# Mutating a nanobody against antibiotic biosynthesis monooxygenase

The target is antibiotic biosynthesis monooxygenase from Actinomycetes.

Target sequence: MSEVRLTGQLICTDAHELAVVEEHLPDHIARTRAELGCLAFSVDQTREPLIWQVSERFADPAAFATHQERVASNERGQATAGIERRYSVDGMPATDS

Starting nanobody, numbered sequentially along the chain: QVQLVETGGGLVQPGGSLRLSCTASGFTVGSYIMNWVRQAPGKGLEWLSGIFPGGGLVYYADSVKGRFTISRDNAKNTLYLQMNSLQPDDTAVYFCARWHLTGGKLFVDYWGQGTQVTVSS

Backbone model:
């Protein structure tokens, strides 16, 4: 059983994208933190106002996959879908012999 | 009817490159978690890389990170694996697989037939 960790940056290109993030982020954080397998979730604006630092921890790969499906299918995820993400994911399944 | 067909395998020298394709029918590849998996002679399955629906978040096994790149072309309904810096121990049958998430659990519900990759001098 291994945690899944996501880290990276959400990179807005202009004030419009920033406004979309600011509009949707509070509800997104609240809902994500309420997900059963969410161990930690933060999205914090950096000193560069257009750049947000993202950090996520989920209990297992299924919890992370469940979260990703919810984000991809809901109106908040769709509203921000075009905003650049530079993410790294560790802990997704890699099985060997 | 769901079908996955892998192509692009073959014989390549060490250090070489190949690009594998997985063409899907019966579903939209961008709507599912899709994976590349391989099975080397005398070994079990090794999960190499996956790509999530929507924004296309990707992940890699440590054994291939930096050498292999997963991607997808939704217009062609095709998943790709670009393999660089190939070594003899990359010799295997390569499969694409579709994951299904139900009841808080992940399992593979469809596999391709596989394509052979052989790395030999």
């Amino acid at each position: 059983m291994s945690e899944v960790r996501l880290t990276g940056q959400l990179i807005c290109t202009d004030a419009h994208e920033l406004a979309v993030v600011e509009e949707h982020l509070p509800d997104h954080i609240a809902r994500t933190r309420a997900e059963l397998g969410c161990l930690a979730f933060s999205v914090d604006q950096t000193r560069e106002p257009l750049i947000w630092q993202v950090s996520e921890r989920f209990a297992d790969p299924a919890a992370f996959a469940t979260h990703q499906e919810r984000v991809a299918s809901n109106e908040r995820g769709q509203a921000t879908a075009g905003i650049e993400r530079r993410y790294s994911v560790d802990g997704m399944p890699a099985t060997d012999s | 009817q769901v079908q996955l067909v892998e192509t692009g395998g073959g014989l390549v020298q060490p250090g070489g490159s190949l690009r594998l394709s997985c063409t899907a029918s019966g579903f939209t590849v961008g709507s599912y978690i899709m994976n590349w998996v391989r099975q080397a002679p005398g070994k079990g399955l090794e999960w190499l890389s996956g790509i999530f629906p929507g924004g296309g978040l990707v992940y890699y096994a440590d054994s291939v990170k930096g050498r292999f790149t997963i991607s997808r072309d939704n217009a062609k309904n095709t998943l790709y694996l670009q393999m660089n810096s190939l070594q003899p121990d990359d010799t295997a049958v390569y499969f694409c697989a579709r994951w299904h998430l139900t009841g808080g659990k992940l399992f593979v519900d469809y596999w391709g037939q596989g394509t052979q990759v052989t790395v030999s001098s």

All structures and binding outcomes here are computed predictions, not laboratory measurements.

## The target's helix and neighboring strands

Binder F52, in CDR2, rests against target F64, A65, Q68 and M92. What does F52W do?

Result: It is predicted to diminish binding, and the starting design remains the running best. No reliable pose emerges, perhaps because tryptophan is too large for this spot on the helix.

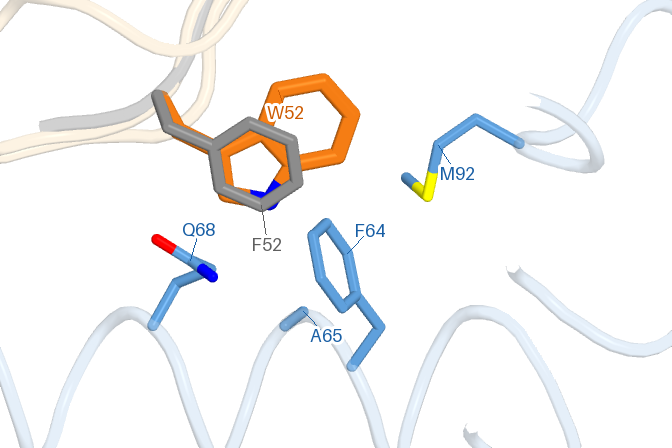
F52W overlaid on the earlier pose, with the old side chain gray, the new one orange, and target F64, A65, Q68 and M92 blue. Dashes in these pictures mark polar contacts in a single prediction; some don't hold up in repeat predictions, and the text doesn't count them.

In the binder's CDR3, L101 touches target helix residues A65 and T66. How does L101I fare?

Result: Predicted binding is essentially unchanged, so leucine stays. Isoleucine keeps target A65 and exchanges T66 for E69, apparently an even trade between similar hydrophobic side chains.

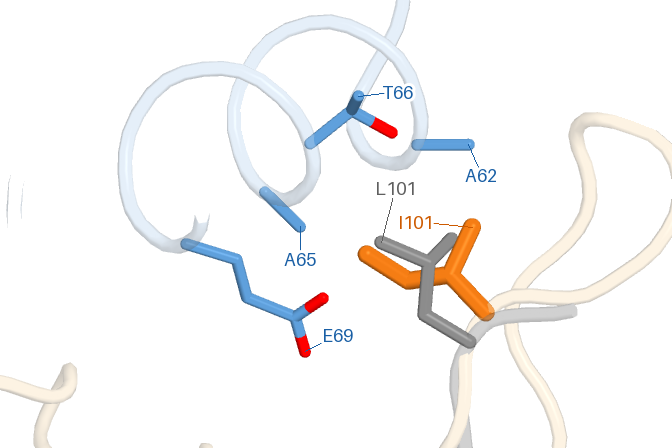
L101I beside target A62, A65, T66 and E69.

Binder L57, in CDR2, spans helix and strands, contacting target L6, F64, Q68, Y87 and V89. What follows from L57V?

Result: The mutation is computed to be favorable, and this mutant becomes the running best. Valine reaches only target Q68 and Y87, while binder W99 picks up target M92. These contacts do not clearly explain the gain.

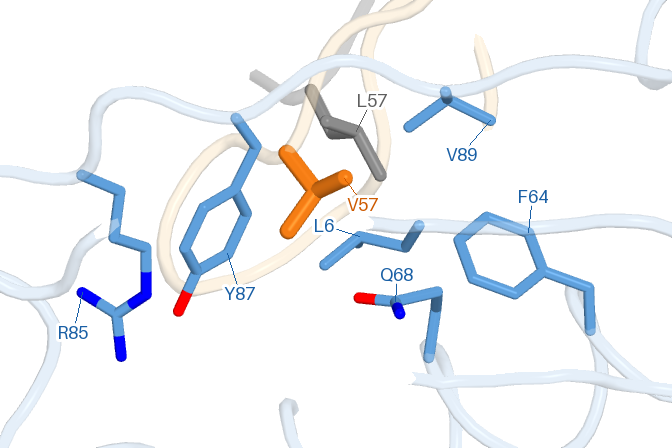
L57V among target L6, F64, Q68, Y87 and V89.

Within the binder's CDR2, P53 grazes target E69 and A72, V57 meets Q68 and Y87, and Y59 covers V89, M92 and P93. What happens with P53W+V57L+Y59V?

Result: The combination is predicted to boost binding and is carried forward, restoring leucine at 57. In a shifted pose, W53 lies against target E69, L57 against Q68 and Y87, and V59 against V89. In the binder's framework, W47 gains target V89 and M92, and Y60 forms a backbone-to-backbone hydrogen bond with target Y87. Closer pairing with the strand may explain the gain, though this mutant cannot credit any one mutation.

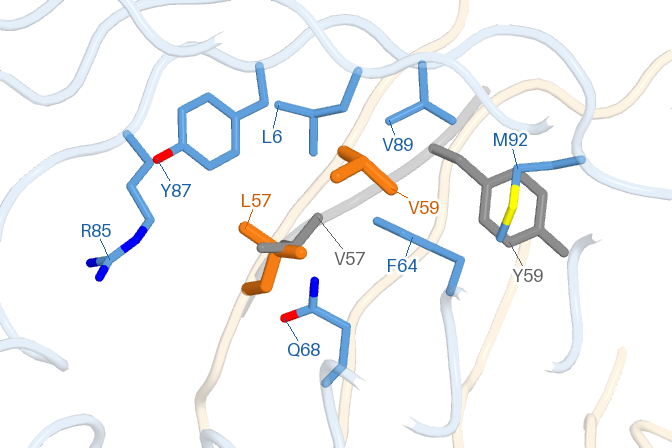
V57L and Y59V with target F64, Q68, Y87, V89 and M92.

## The target's tail and the start of its helix

Binder W99, in CDR3, lies on M92 and P93 in the target's tail. How does W99Y compare?

Result: Computed to be favorable, it gives the new running best. Tyrosine keeps that packing and hydrogen-bonds to the backbone of target P93, probably an advantage of its hydroxyl. Elsewhere, binder V59 gains target Y87, and binder D62 makes a backbone hydrogen bond to target S88.

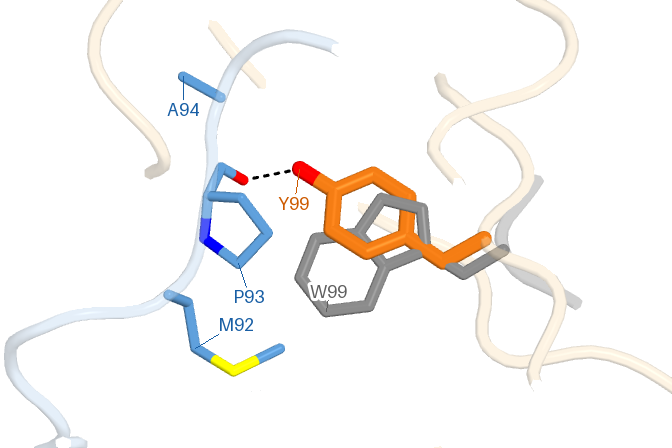
W99Y next to target M92, P93 and A94.

Binder G104, in CDR3, only brushes target A62. Does G104K matter?

Result: The mutation is computed to be roughly neutral and is not kept. Lysine also just brushes target A62, and contacts gained and lost elsewhere may cancel out.

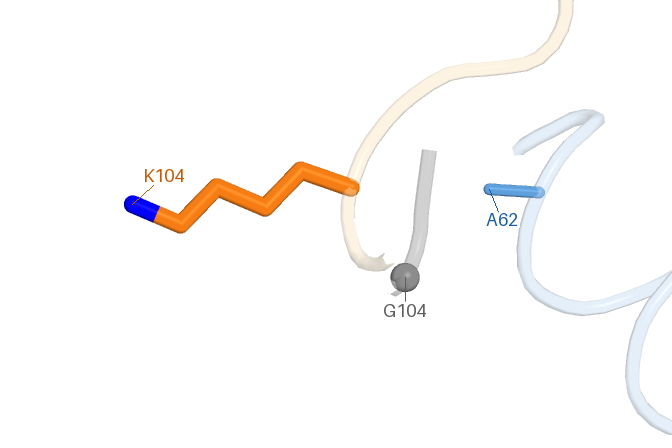
G104K near target A62.

The binder's adjacent K105 likewise makes little contact with target A62. What is the effect of K105M?

Result: It is predicted to diminish binding greatly, leaving no trustworthy pose. The contacts do not explain this, although lysine might support the loop's shape or complement the acidic target.

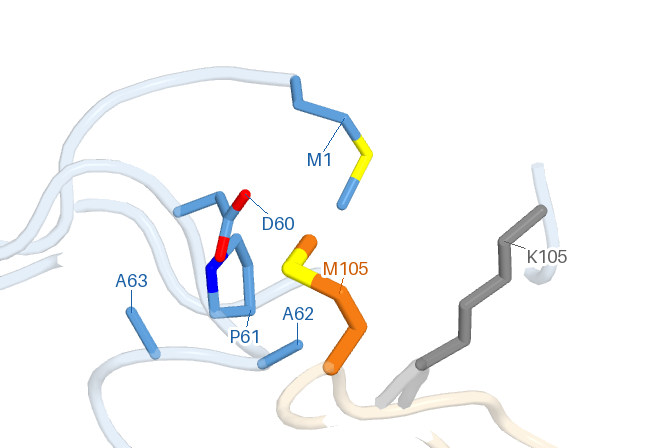
K105M overlaid on the earlier pose, near target D60, P61, A62 and A63.

## Across the strand edge and helix face

Binder V59 sits on target Y87 and V89, binder Y99 holds target M92 and P93, and binder F107, in CDR3, skims target D96. What comes of V59Y+Y99W+F107Y?

Result: This mutant is computed to be strongly unfavorable. Y59 covers target V89, M92 and P93, W99 meets target M92 and A94 without the hydrogen bond, and Y107 skims target S97. The pose moves and binder Y60 loses its backbone bond to target Y87, a plausible part of the cost.

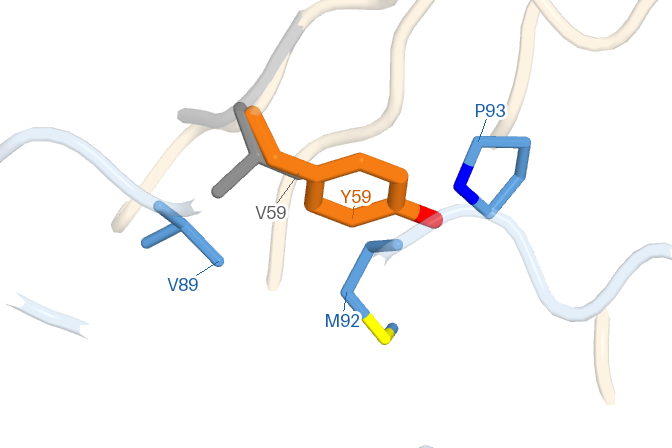
V59Y, with the old binder overlaid on the new pose, beside target V89, M92 and P93.

Binder W53 contacts target Q68 and E69, binder V58 grazes target Y87, and binder L101 rests on target A62, A65 and T66. How does W53R+V58F+L101Y fare?

Result: Together they are predicted to diminish binding sharply. No dependable pose is found. Lost helix packing or added bulk could be responsible, but the mutations cannot be judged separately.

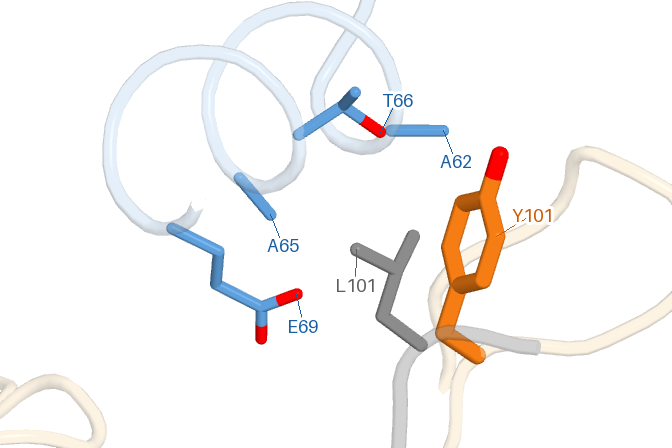
L101Y with target A62, A65, T66 and E69.

In the running best, binder V59 lies on target strand residues Y87 and V89. What does V59Y do alone?

Result: It is computed to be highly unfavorable. Tyrosine again reaches target V89, M92 and P93 in a shifted pose. Binder K65 gains a salt bridge to target D90, but binder W47 leaves target V89 and M92, and binder Y60 loses its backbone bond to target Y87. The smaller valine probably lets the framework settle against the strand, which suggests that Y59V contributes to the earlier gain.

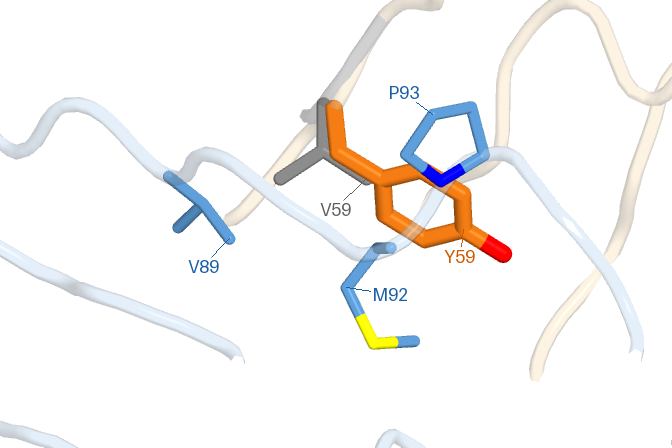
V59Y near target V89, M92 and P93, with the old binder placed on the new pose.

Binder L57 nestles against target Q68 and Y87. What happens with the similarly sized but polar L57Q?

Result: Glutamine is predicted to diminish binding severely, and the mutant cannot be placed reliably. Since both leucine and valine are accommodated, this position probably needs a nonpolar side chain.

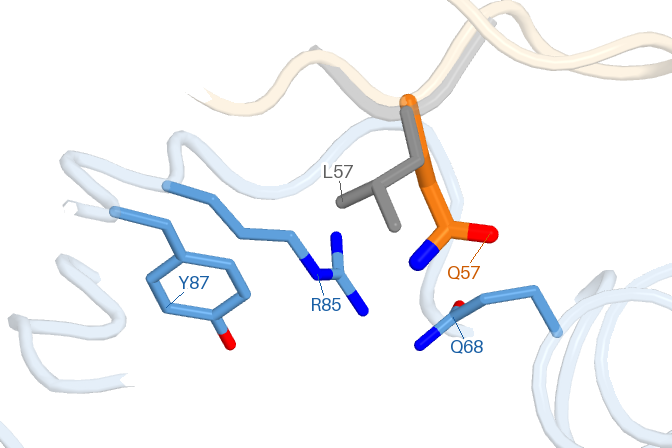
L57Q overlaid on the earlier pose, with target Q68, R85 and Y87.

## CDR3 and the surfaces around it

Binder G104 has no side chain and scarcely reaches target A62. What about G104V?

Result: Valine is computed to be very unfavorable, with no convincing pose. Lysine is tolerated here, so size alone is an unlikely cause. Valine's branching next to the backbone may hinder the loop's turn.

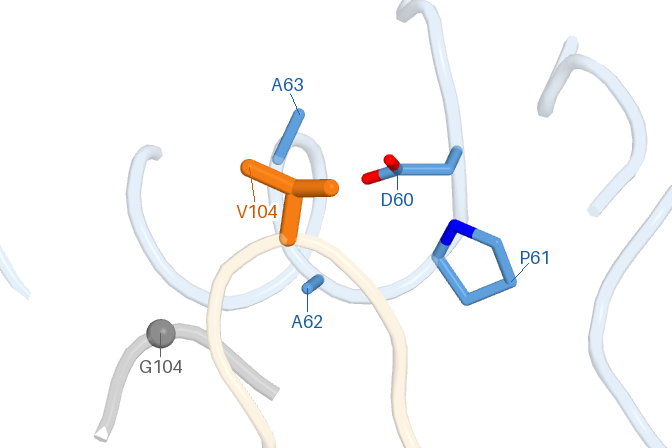
G104V overlaid on the earlier pose, beside target D60, P61, A62 and A63.

Binder Y99 presses on target M92 and P93 and hydrogen-bonds to the latter's backbone. How does Y99R compare?

Result: It is predicted to diminish binding greatly. Arginine keeps the hydrogen bond but loses the packing, and binder Y60 and D62 lose backbone bonds to target Y87 and S88. The ring therefore seems to supply something that a hydrogen bond alone cannot.

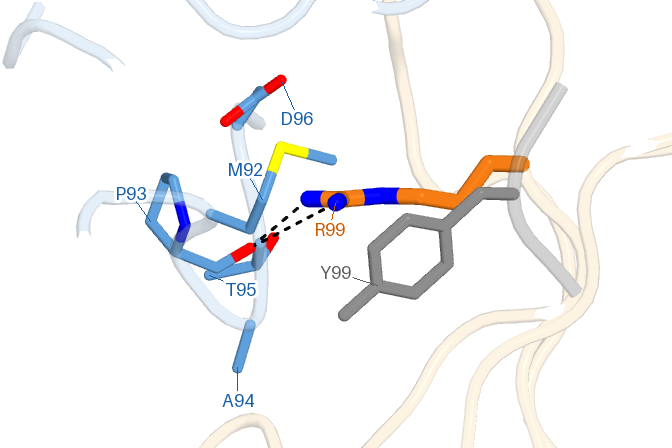
Y99R along target M92, P93, A94, T95 and D96.

Binder K105 sits at the margin of the interface, just reaching target A62. What does K105G do?

Result: The computed effect is strongly unfavorable, and no credible pose remains. As with methionine, direct contacts offer no explanation. Both mutations remove a positive charge, which may be the shared cause.

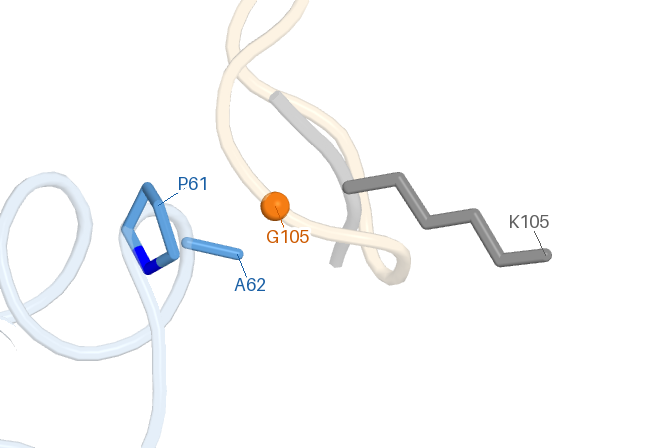
K105G overlaid on the earlier pose, near target P61 and A62.

Nearby in CDR2, binder F52 now contacts target F64, A65 and Q68. What follows from F52I?

Result: Isoleucine is predicted to diminish binding steeply. It retains only target Q68, and binder L101 slips off target T66. Given the tryptophan outcome, the helix appears to suit a flat ring of phenylalanine's size.

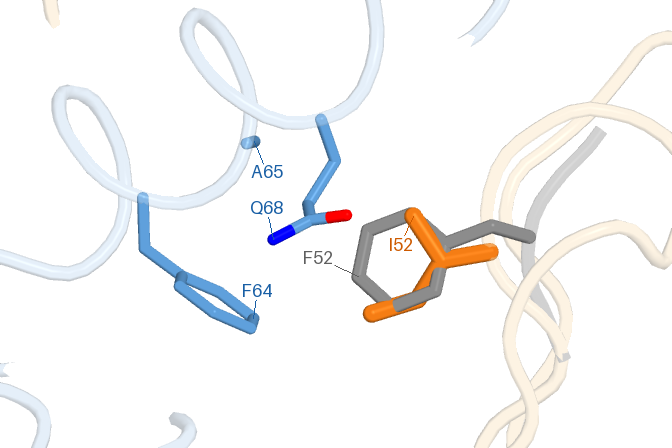
F52I against target F64, A65 and Q68.

Binder L101 touches target A62, A65 and T66, binder G104 brushes target A62, and binder L106 lies on target P61, A62 and P93. How does L101R+G104M+L106I fare?

Result: The set is computed to be highly unfavorable. R101 trades its packing for a hydrogen bond to target T66, M104 only grazes target D60 and A62, and I106 keeps target P61 and A62 but loses P93. Reduced hydrophobic contact is a likely cause, though no mutation is isolated.

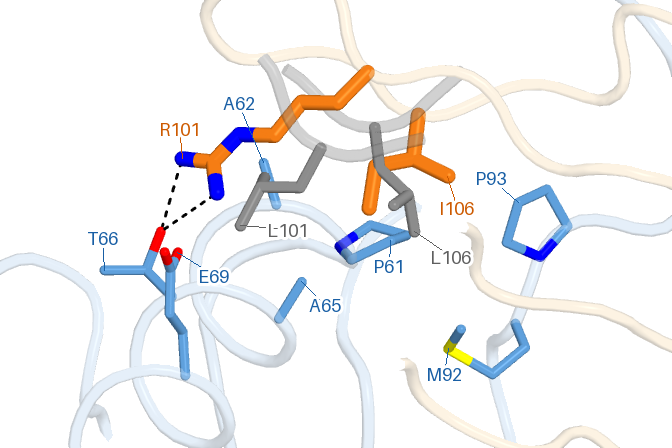
L106I and L101R with target P61, A62, A65, T66 and P93.

Binder L106 links target P61 and A62 with P93, while binder G104 and F107 lightly touch target A62 and D96, respectively. What comes of G104V+L106V+F107E?

Result: This mutant is predicted to diminish binding greatly. V104 still hardly touches target A62, V106 loses target P93, and E107 puts a negative charge near target D96. Repulsion and lost packing may contribute, but G104V is already very unfavorable alone.

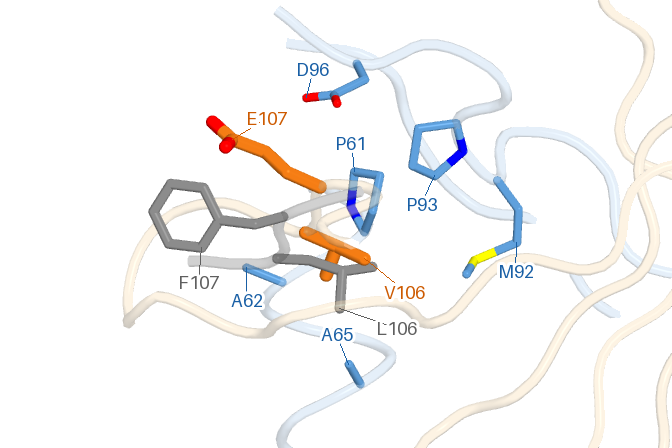
L106V and F107E with target P61, A62, P93 and D96.

## The interface as a whole

The best design overall carries P53W+Y59V+W99Y, which together are predicted to boost binding greatly over the start.

Final sequence: QVQLVETGGGLVQPGGSLRLSCTASGFTVGSYIMNWVRQAPGKGLEWLSGIFWGGGLVVYADSVKGRFTISRDNAKNTLYLQMNSLQPDDTAVYFCARYHLTGGKLFVDYWGQGTQVTVSS

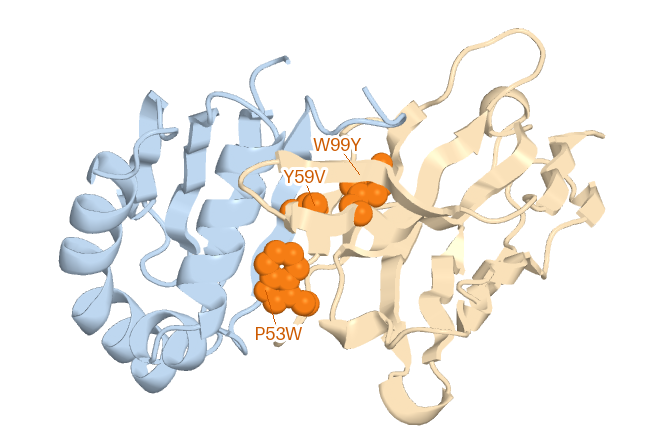
The final complex, with the target pale blue, the binder pale orange and side chains that differ from the start as orange spheres.

Along the target's strand, the predictions favor close backbone pairing. A small valine at binder position 59 appears to let binder Y60 and D62 hydrogen-bond along target Y87 to V89, with binder W47 covering target V89, M92 and A94. Binder position 57 suits an aliphatic side chain.

On the target's helix, they favor hydrophobic packing from the binder: phenylalanine at 52 and leucine or isoleucine at 101. Binder W53 and L106 also pack here, though neither is tested alone. On the target's tail, tyrosine at binder position 99 offers both a ring and a hydrogen bond.

In the binder, the predictions argue against tyrosine's bulk at 59, a polar residue at 57, losing the ring at 52 or 99, tryptophan at 52 and, less certainly, an acid near target D96. They also favor keeping binder K105 and avoiding valine at 104, even though both positions make little contact with the target.